A nanobody against a family 104 glycoside hydrolase

The target was a glycoside hydrolase family 104 protein from Pseudomonadota, or possibly one domain of it. Its site spanned helices, strands and loops, and combined nonpolar side chains with charged residues and accessible backbone. The binder was a nanobody (VHH). All structures and binding outcomes here were computed predictions, and none was measured.

Target sequence: MIEKLRAALADTNVRAFLHVIRAGEGTADDDGYRRQFGGELFTDFSRHPNRAITKTLGDKQLTSTAAGAYQFLGRTWSECQAALNLPDFSPASQDLAAVFLIARRKGLRACHSRPS

Starting nanobody sequence: QVQLVESGGGLVQPGGSLRLSCAASGFDIDLYVLGWFRQDPGKEREFVAALFLLGDGGAYADSVKGRFTISRDNAKNTLYLQMNNPKPEDTAVYYCARRYFNSNGFLLGDFGYWGQGTQVTVSS

Residues are numbered sequentially along each chain, not by an antibody scheme. Each variant was made from, and compared with, the parent sequence, meaning the best design up to that point.

1. Leu53→Phe in the binder's CDR2 was expected to lower affinity sharply, and was not kept. Leu53 had rested against target Ile21, Gly24 and Glu25, while its backbone hydrogen-bonded to target Glu25 and Arg105. The variant could not be placed reliably on the target, which suggested that this spot against a helix had too little room for a ring.

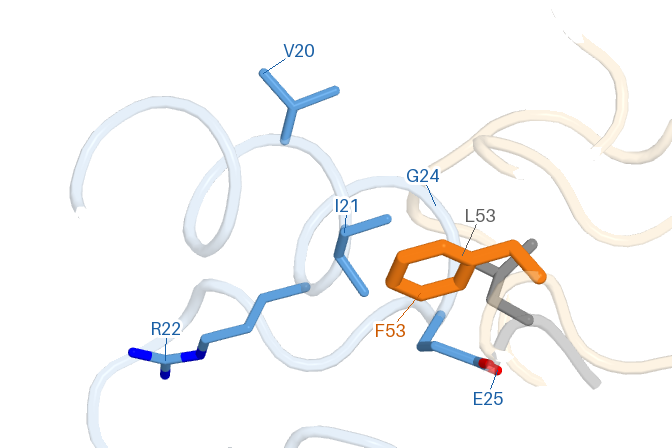
Leu53→Phe laid onto the parent's pose, with the old side chain gray, the new one orange, and target residues including Ile21, Gly24 and Glu25 blue. Each close-up shows one of several predicted models, with close polar atoms joined by dashes; the description keeps to bonds found in a majority of the models.

2. For Asn102→Ser in CDR3, weaker binding was computed, and the parent sequence stood. Both residues made the same backbone-to-backbone hydrogen bond with target Ala23, so the local contact did not explain the decline. The losses lay elsewhere: binder Phe52 came away from target Leu73, and binder Phe106 from target Leu62.

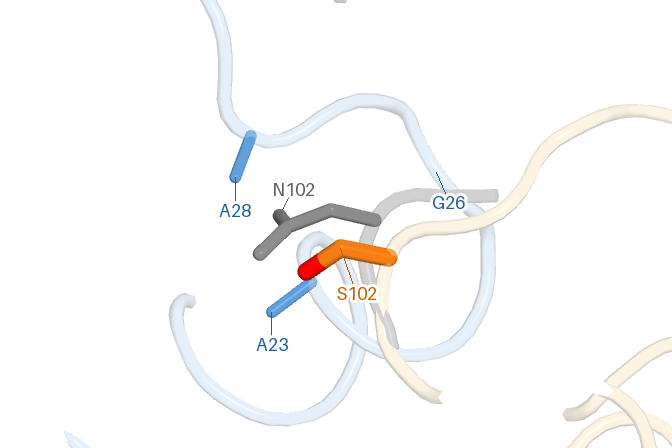
Asn102→Ser beside target Ala23, Gly26 and Ala28.

3. With Phe106→Trp in CDR3, predicted affinity was about unchanged, and the replacement was not adopted. Phenylalanine had lain against target Phe37 and Leu62, whereas tryptophan held only Phe37. The larger aromatic ring was apparently tolerated but offered no net benefit.

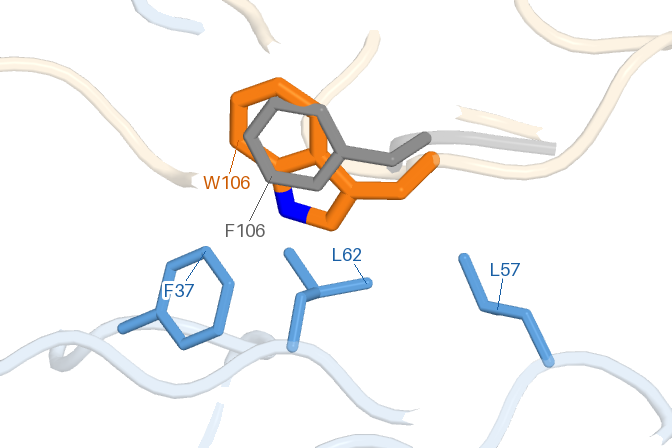
Phe106→Trp with target Phe37, Leu57 and Leu62.

4. Phe52→Leu in CDR2 was expected to reduce affinity greatly, so phenylalanine stayed. Its ring had nestled among target Phe37, Ala66, Gln71 and Leu73, and with leucine no dependable complex emerged. Since leucine is also nonpolar, the ring's reach and flat shape probably mattered.

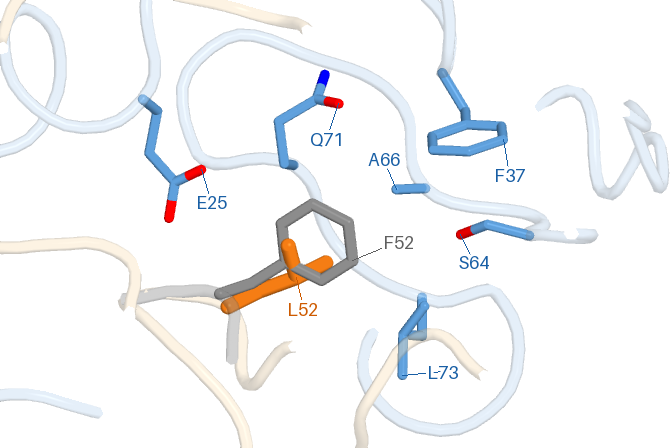
Phe52→Leu among target Phe37, Ala66, Gln71 and Leu73.

5. Computed binding for Arg99→Tyr in CDR3 was far weaker, and the variant was set aside. Arginine had donated hydrogen bonds to the backbone of target Gly24 and Glu25, at the end of a helix. The variant's placement was uncertain, perhaps because a rigid phenol could not serve those carbonyls as a flexible, positively charged side chain did.

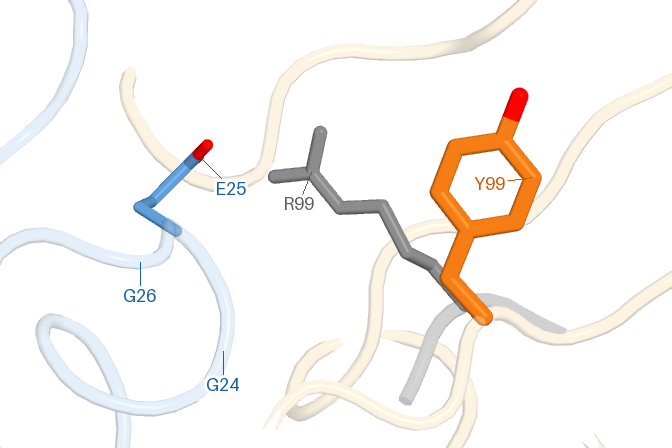
Arg99→Tyr superimposed on the parent's pose, near target Gly24, Glu25 and Gly26.

6. Once Val33→Arg in CDR1, Gly57→Arg in CDR2 and Phe106→Ile in CDR3 were in the sequence, predicted affinity was much lower, and none was retained. Binder Val33 had only grazed target Gly24 and Glu25, as binder Gly57 had target Leu73, while Phe106 had covered target Phe37 and Leu62. No convincing binding mode remained. Crowding by the arginines or loss of the ring could each have been responsible.

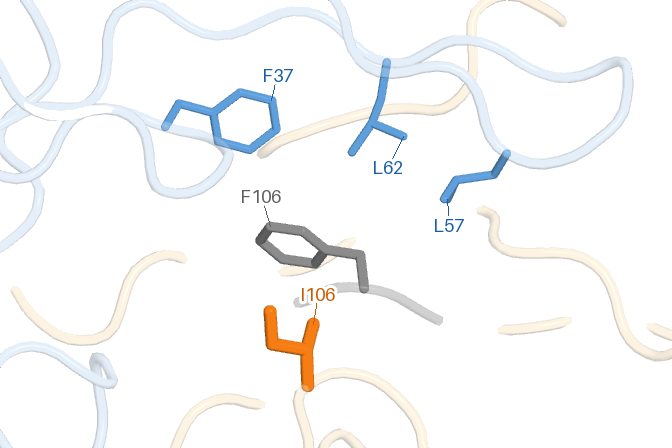
Phe106→Ile laid onto the parent's pose, with target Phe37, Leu57 and Leu62.

7. Leu31→Gln in CDR1 was expected to lower affinity severely, and was dropped. Leucine had leaned on Phe17 in a target helix, and the variant had no well-defined position on the target. A polar amide was presumably a poor partner for that nonpolar ring.

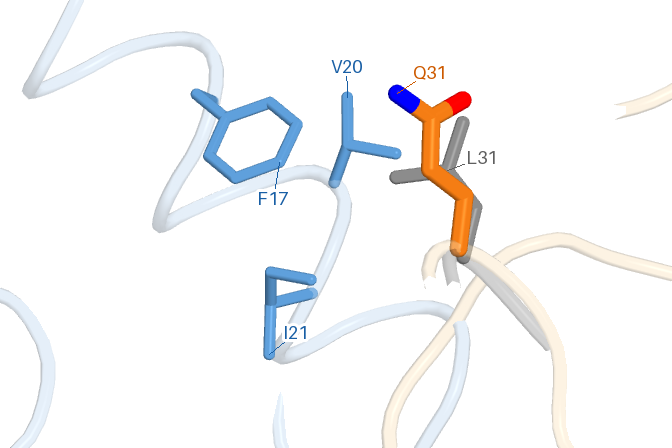
Leu31→Gln overlaid on the parent's pose, beside target Phe17, Val20 and Ile21.

8. For Asn104→Tyr in CDR3, tighter binding was computed, and this variant became the parent sequence. Asparagine had only skimmed target Glu25, Gly26 and Arg35, whereas tyrosine lay against target Arg35, Gly38 and Gly39. Glycines leave a loop's backbone exposed, which probably gave the broad ring a surface to rest on. A like-charge approach between binder Arg38 and target Lys60 also disappeared.

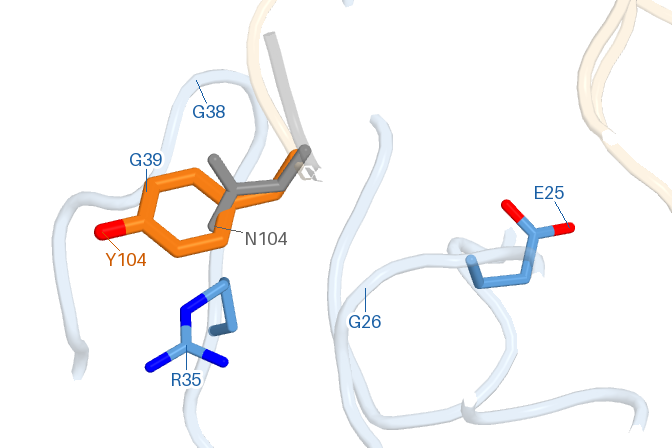
Asn104→Tyr with target Arg35, Gly38 and Gly39.

9. With Leu54→Trp in CDR2, predicted affinity was far lower, and leucine was retained. It had occupied a hydrophobic pocket formed by target Ile21, Tyr70, Ala98, Leu101 and Ile102. The variant gave no trustworthy complex, most likely because the indole was too large for so enclosed a space.

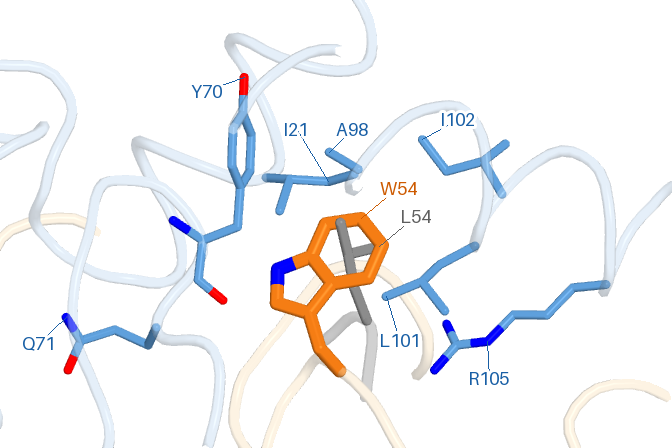
Leu54→Trp amid target Ile21, Tyr70, Ala98, Leu101 and Ile102.

10. Phe52→Tyr and Asp56→Asn in CDR2, with Phe101→Ala in CDR3, were expected to lower affinity, and were not kept. Tyr52 held target Ala66, Gln71 and Leu73 but lost Glu25 and Phe37, and binder Ala59 also parted from target Phe37. Asn56 brushed target Thr76, where aspartate had lacked a steady partner, and Ala101 gave up the packing against target Ala23 and Gly24. Poorer coverage of target Phe37 was a plausible cause, although no replacement was isolated.

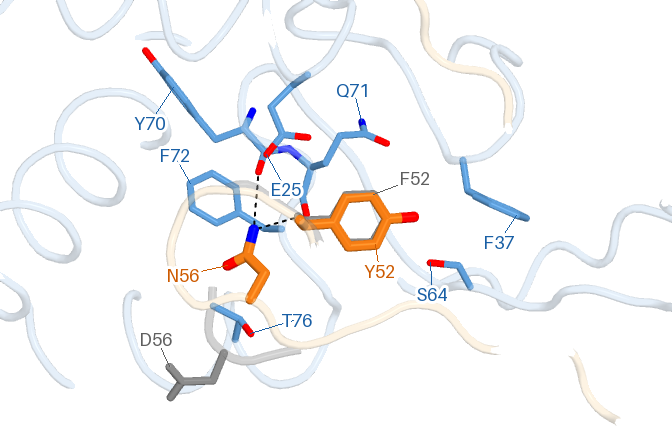
Phe52→Tyr and Asp56→Asn near target Glu25, Phe37, Gln71 and Thr76.

11. For Arg99→Tyr, Phe101→Gln and Leu107→Trp in CDR3, much weaker binding was computed, leaving the parent sequence in place. Arg99 had bonded to the backbone of target Glu25, Phe101 had met target Ala23 and Gly24, and Leu107 had met target Leu57. The new contacts could not be assigned reliably. Arg99→Tyr had been very damaging alone and may have sufficed here.

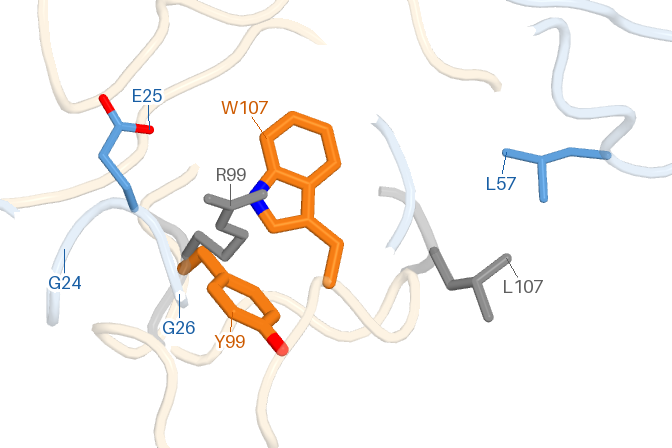
Leu107→Trp and Arg99→Tyr laid onto the parent's pose, with target Gly24, Glu25, Gly26 and Leu57.

12. Once Phe52→Gly and Leu53→Ser in CDR2 and Tyr104→Gly in CDR3 were present, predicted affinity fell steeply, and all were discarded. They removed the ring beside target Phe37 and Leu73, the leucine against target Ile21, and the ring over target Arg35, Gly38 and Gly39. No credible arrangement of the two proteins was found, presumably because so much packing surface went at once.

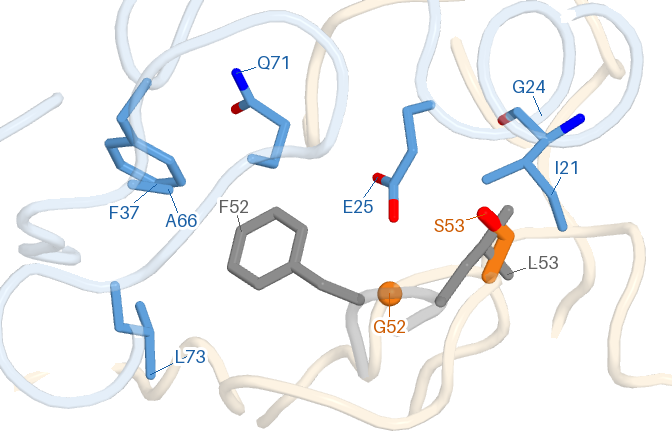
Phe52→Gly and Leu53→Ser superimposed on the parent's pose, near target Ile21, Glu25, Phe37 and Leu73.

13. Gly55→Ser in CDR2 was expected to raise affinity, and was carried into the parent sequence. Glycine had made only glancing contacts. Serine hydrogen-bonded to the backbone of target Gln71 and Leu73 and fitted against Leu73 and Thr76, so its small hydroxyl appeared to fasten CDR2 to that loop. In addition, the backbone of binder Asp56 bonded to target Thr76 and binder Arg99 formed a salt bridge with target Glu25, although binder Leu54 lost its packing with target Leu101.

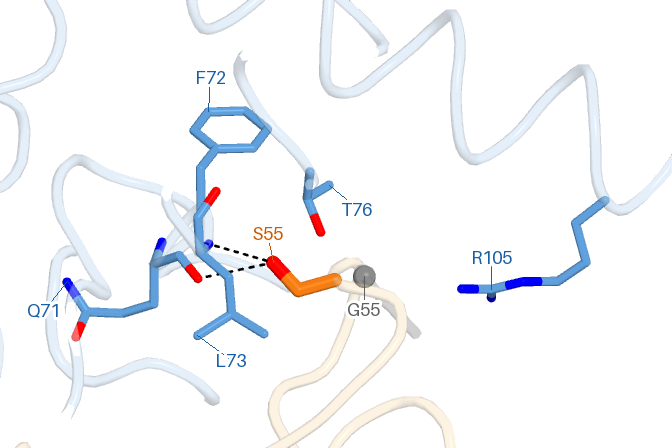
Gly55→Ser beside target Gln71, Phe72, Leu73 and Thr76.

14. Computed binding for Tyr100→Arg, Phe101→Pro and Leu107→Gly in CDR3 was tighter, and all three entered the parent sequence. The contacts did not explain the gain. Binder position 100 had no steady partner before or after, Pro101 scarcely reached target Ala23, and Gly107 scarcely reached target Leu57. The salt bridge from binder Arg99 to target Glu25 was also lost. A more favorable loop shape was possible, but no single replacement could be credited.

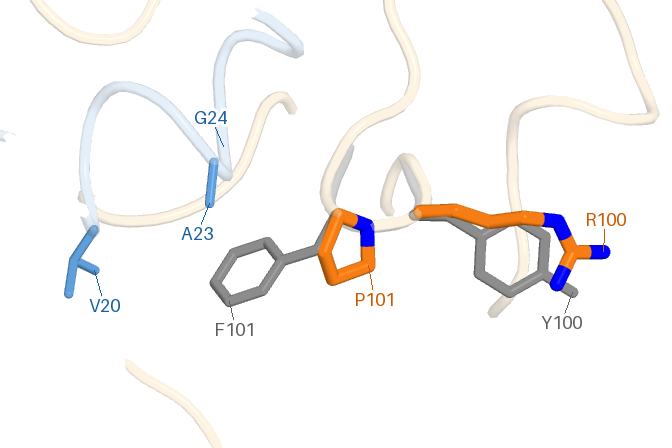
Phe101→Pro and Tyr100→Arg with target Val20, Ala23 and Gly24.

15. With Phe52→Val and Ala59→Val in CDR2 and Ser103→His in CDR3, predicted affinity was lower, and the parent sequence stood. Val52 kept only target Leu73 of the ring's partners. Val59 reached target Leu62 as well as Phe37, and His103, like serine, merely skirted target Gly24 to Gly26. Binder Arg99 regained its salt bridge, but the hydrogen bonds from binder Ser55 to target Gln71 and binder Asp56 to target Thr76 were lost. The gains may have partly offset the missing ring.

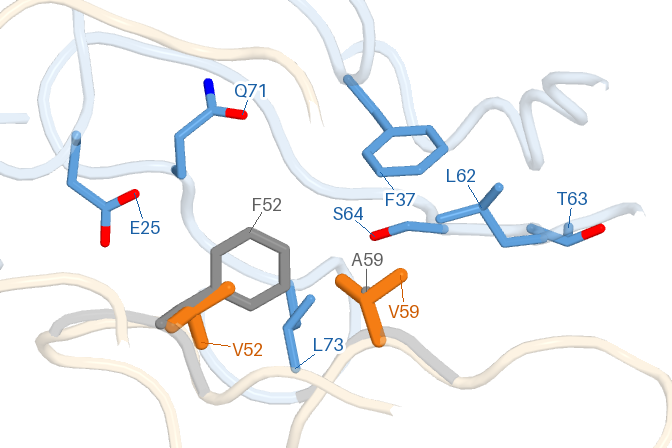
Phe52→Val and Ala59→Val among target Phe37, Leu62, Gln71 and Leu73.

16. Phe52→Val, Ser55→Asn and Ala59→Met in CDR2 were expected to lower affinity greatly, and were not adopted. Val52 lost the ring's packing and only brushed target Glu25, while Met59 stayed on target Phe37. Asn55 preserved serine's hydrogen bonds and added others to target Thr76 and, through its backbone, Arg105. Binder Asp56 traded its bond to target Thr76 for a salt bridge with target Arg104, close to the like-charged Glu79. Binder Arg99 again paired with target Glu25, and binder Leu54 left target Ile102. The added polar contacts seemingly could not make up for the lost nonpolar packing.

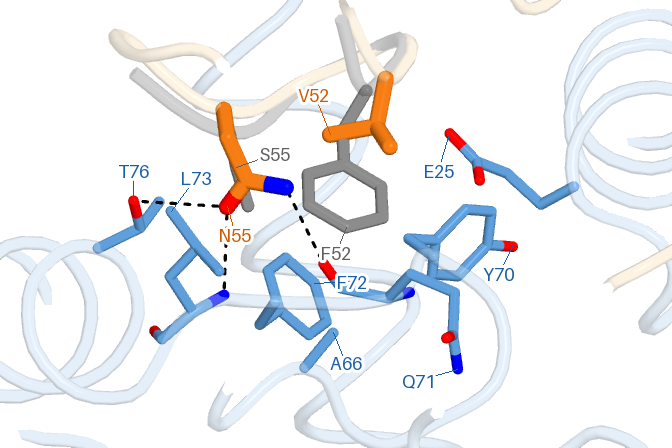
Ser55→Asn and Phe52→Val near target Glu25, Gln71, Leu73 and Thr76.

17. For Gly57→Ile in CDR2, weaker binding was computed, and glycine was kept. Isoleucine pressed against target Leu73, which glycine had hardly touched. However, binder Ser55 lost its hydrogen bonds to the backbone of target Gln71 and Leu73, and its contact with Thr76. The branched side chain probably gained its own contact by displacing a more valuable one.

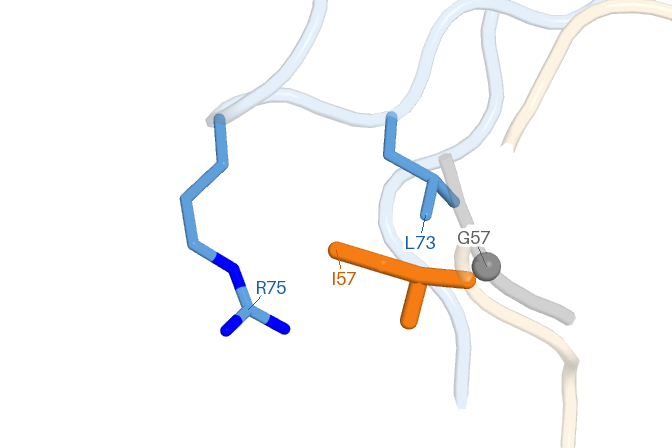
Gly57→Ile beside target Leu73 and Arg75.

The best design overall was variant 14, which carried Gly55→Ser, Tyr100→Arg, Phe101→Pro, Asn104→Tyr and Leu107→Gly. It was predicted to bind far better than the starting nanobody, and its interface was modelled with confidence.

Final nanobody sequence: QVQLVESGGGLVQPGGSLRLSCAASGFDIDLYVLGWFRQDPGKEREFVAALFLLSDGGAYADSVKGRFTISRDNAKNTLYLQMNNPKPEDTAVYYCARRRPNSYGFGLGDFGYWGQGTQVTVSS

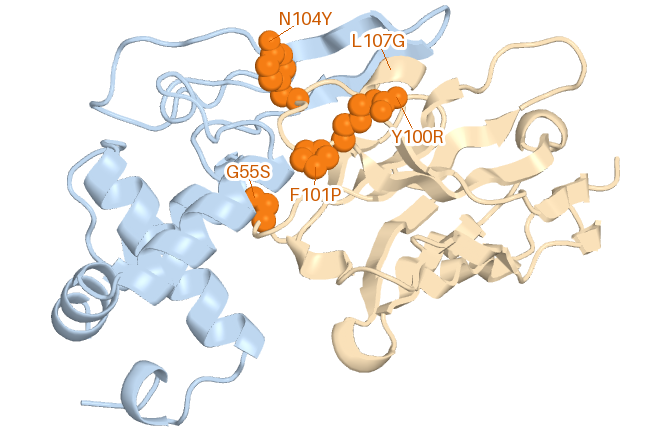
The whole final complex, with the target pale blue, the binder pale orange, and side chains that differ from the start as orange spheres.

Against this target, the predictions favored a closely fitted nonpolar core in the binder's CDR2: phenylalanine at 52 by target Phe37 and Leu73, leucine at 53 against the helix bearing target Ile21, and leucine at 54 in the pocket by target Tyr70 and Ile102. Around that core they favored leucine at 31 on target Phe17, tyrosine at 104 over target Arg35, Gly38 and Gly39, and an aromatic residue at 106 on target Phe37. Serine at 55 and arginine at 99 supplied hydrogen bonds to the target's backbone, and asparagine was preferred to serine at 102. Framework Phe47 and Asp62 met the target's strands but were never varied, while large side chains at binder positions 101 and 107 were dispensable, at least alongside Arg100. The changes to avoid, by these predictions, were aromatic bulk at 53 or 54, loss of the ring at 52, a polar amide at 31, tyrosine at 99, and a branched side chain at 57 that disturbed the bonds of Ser55.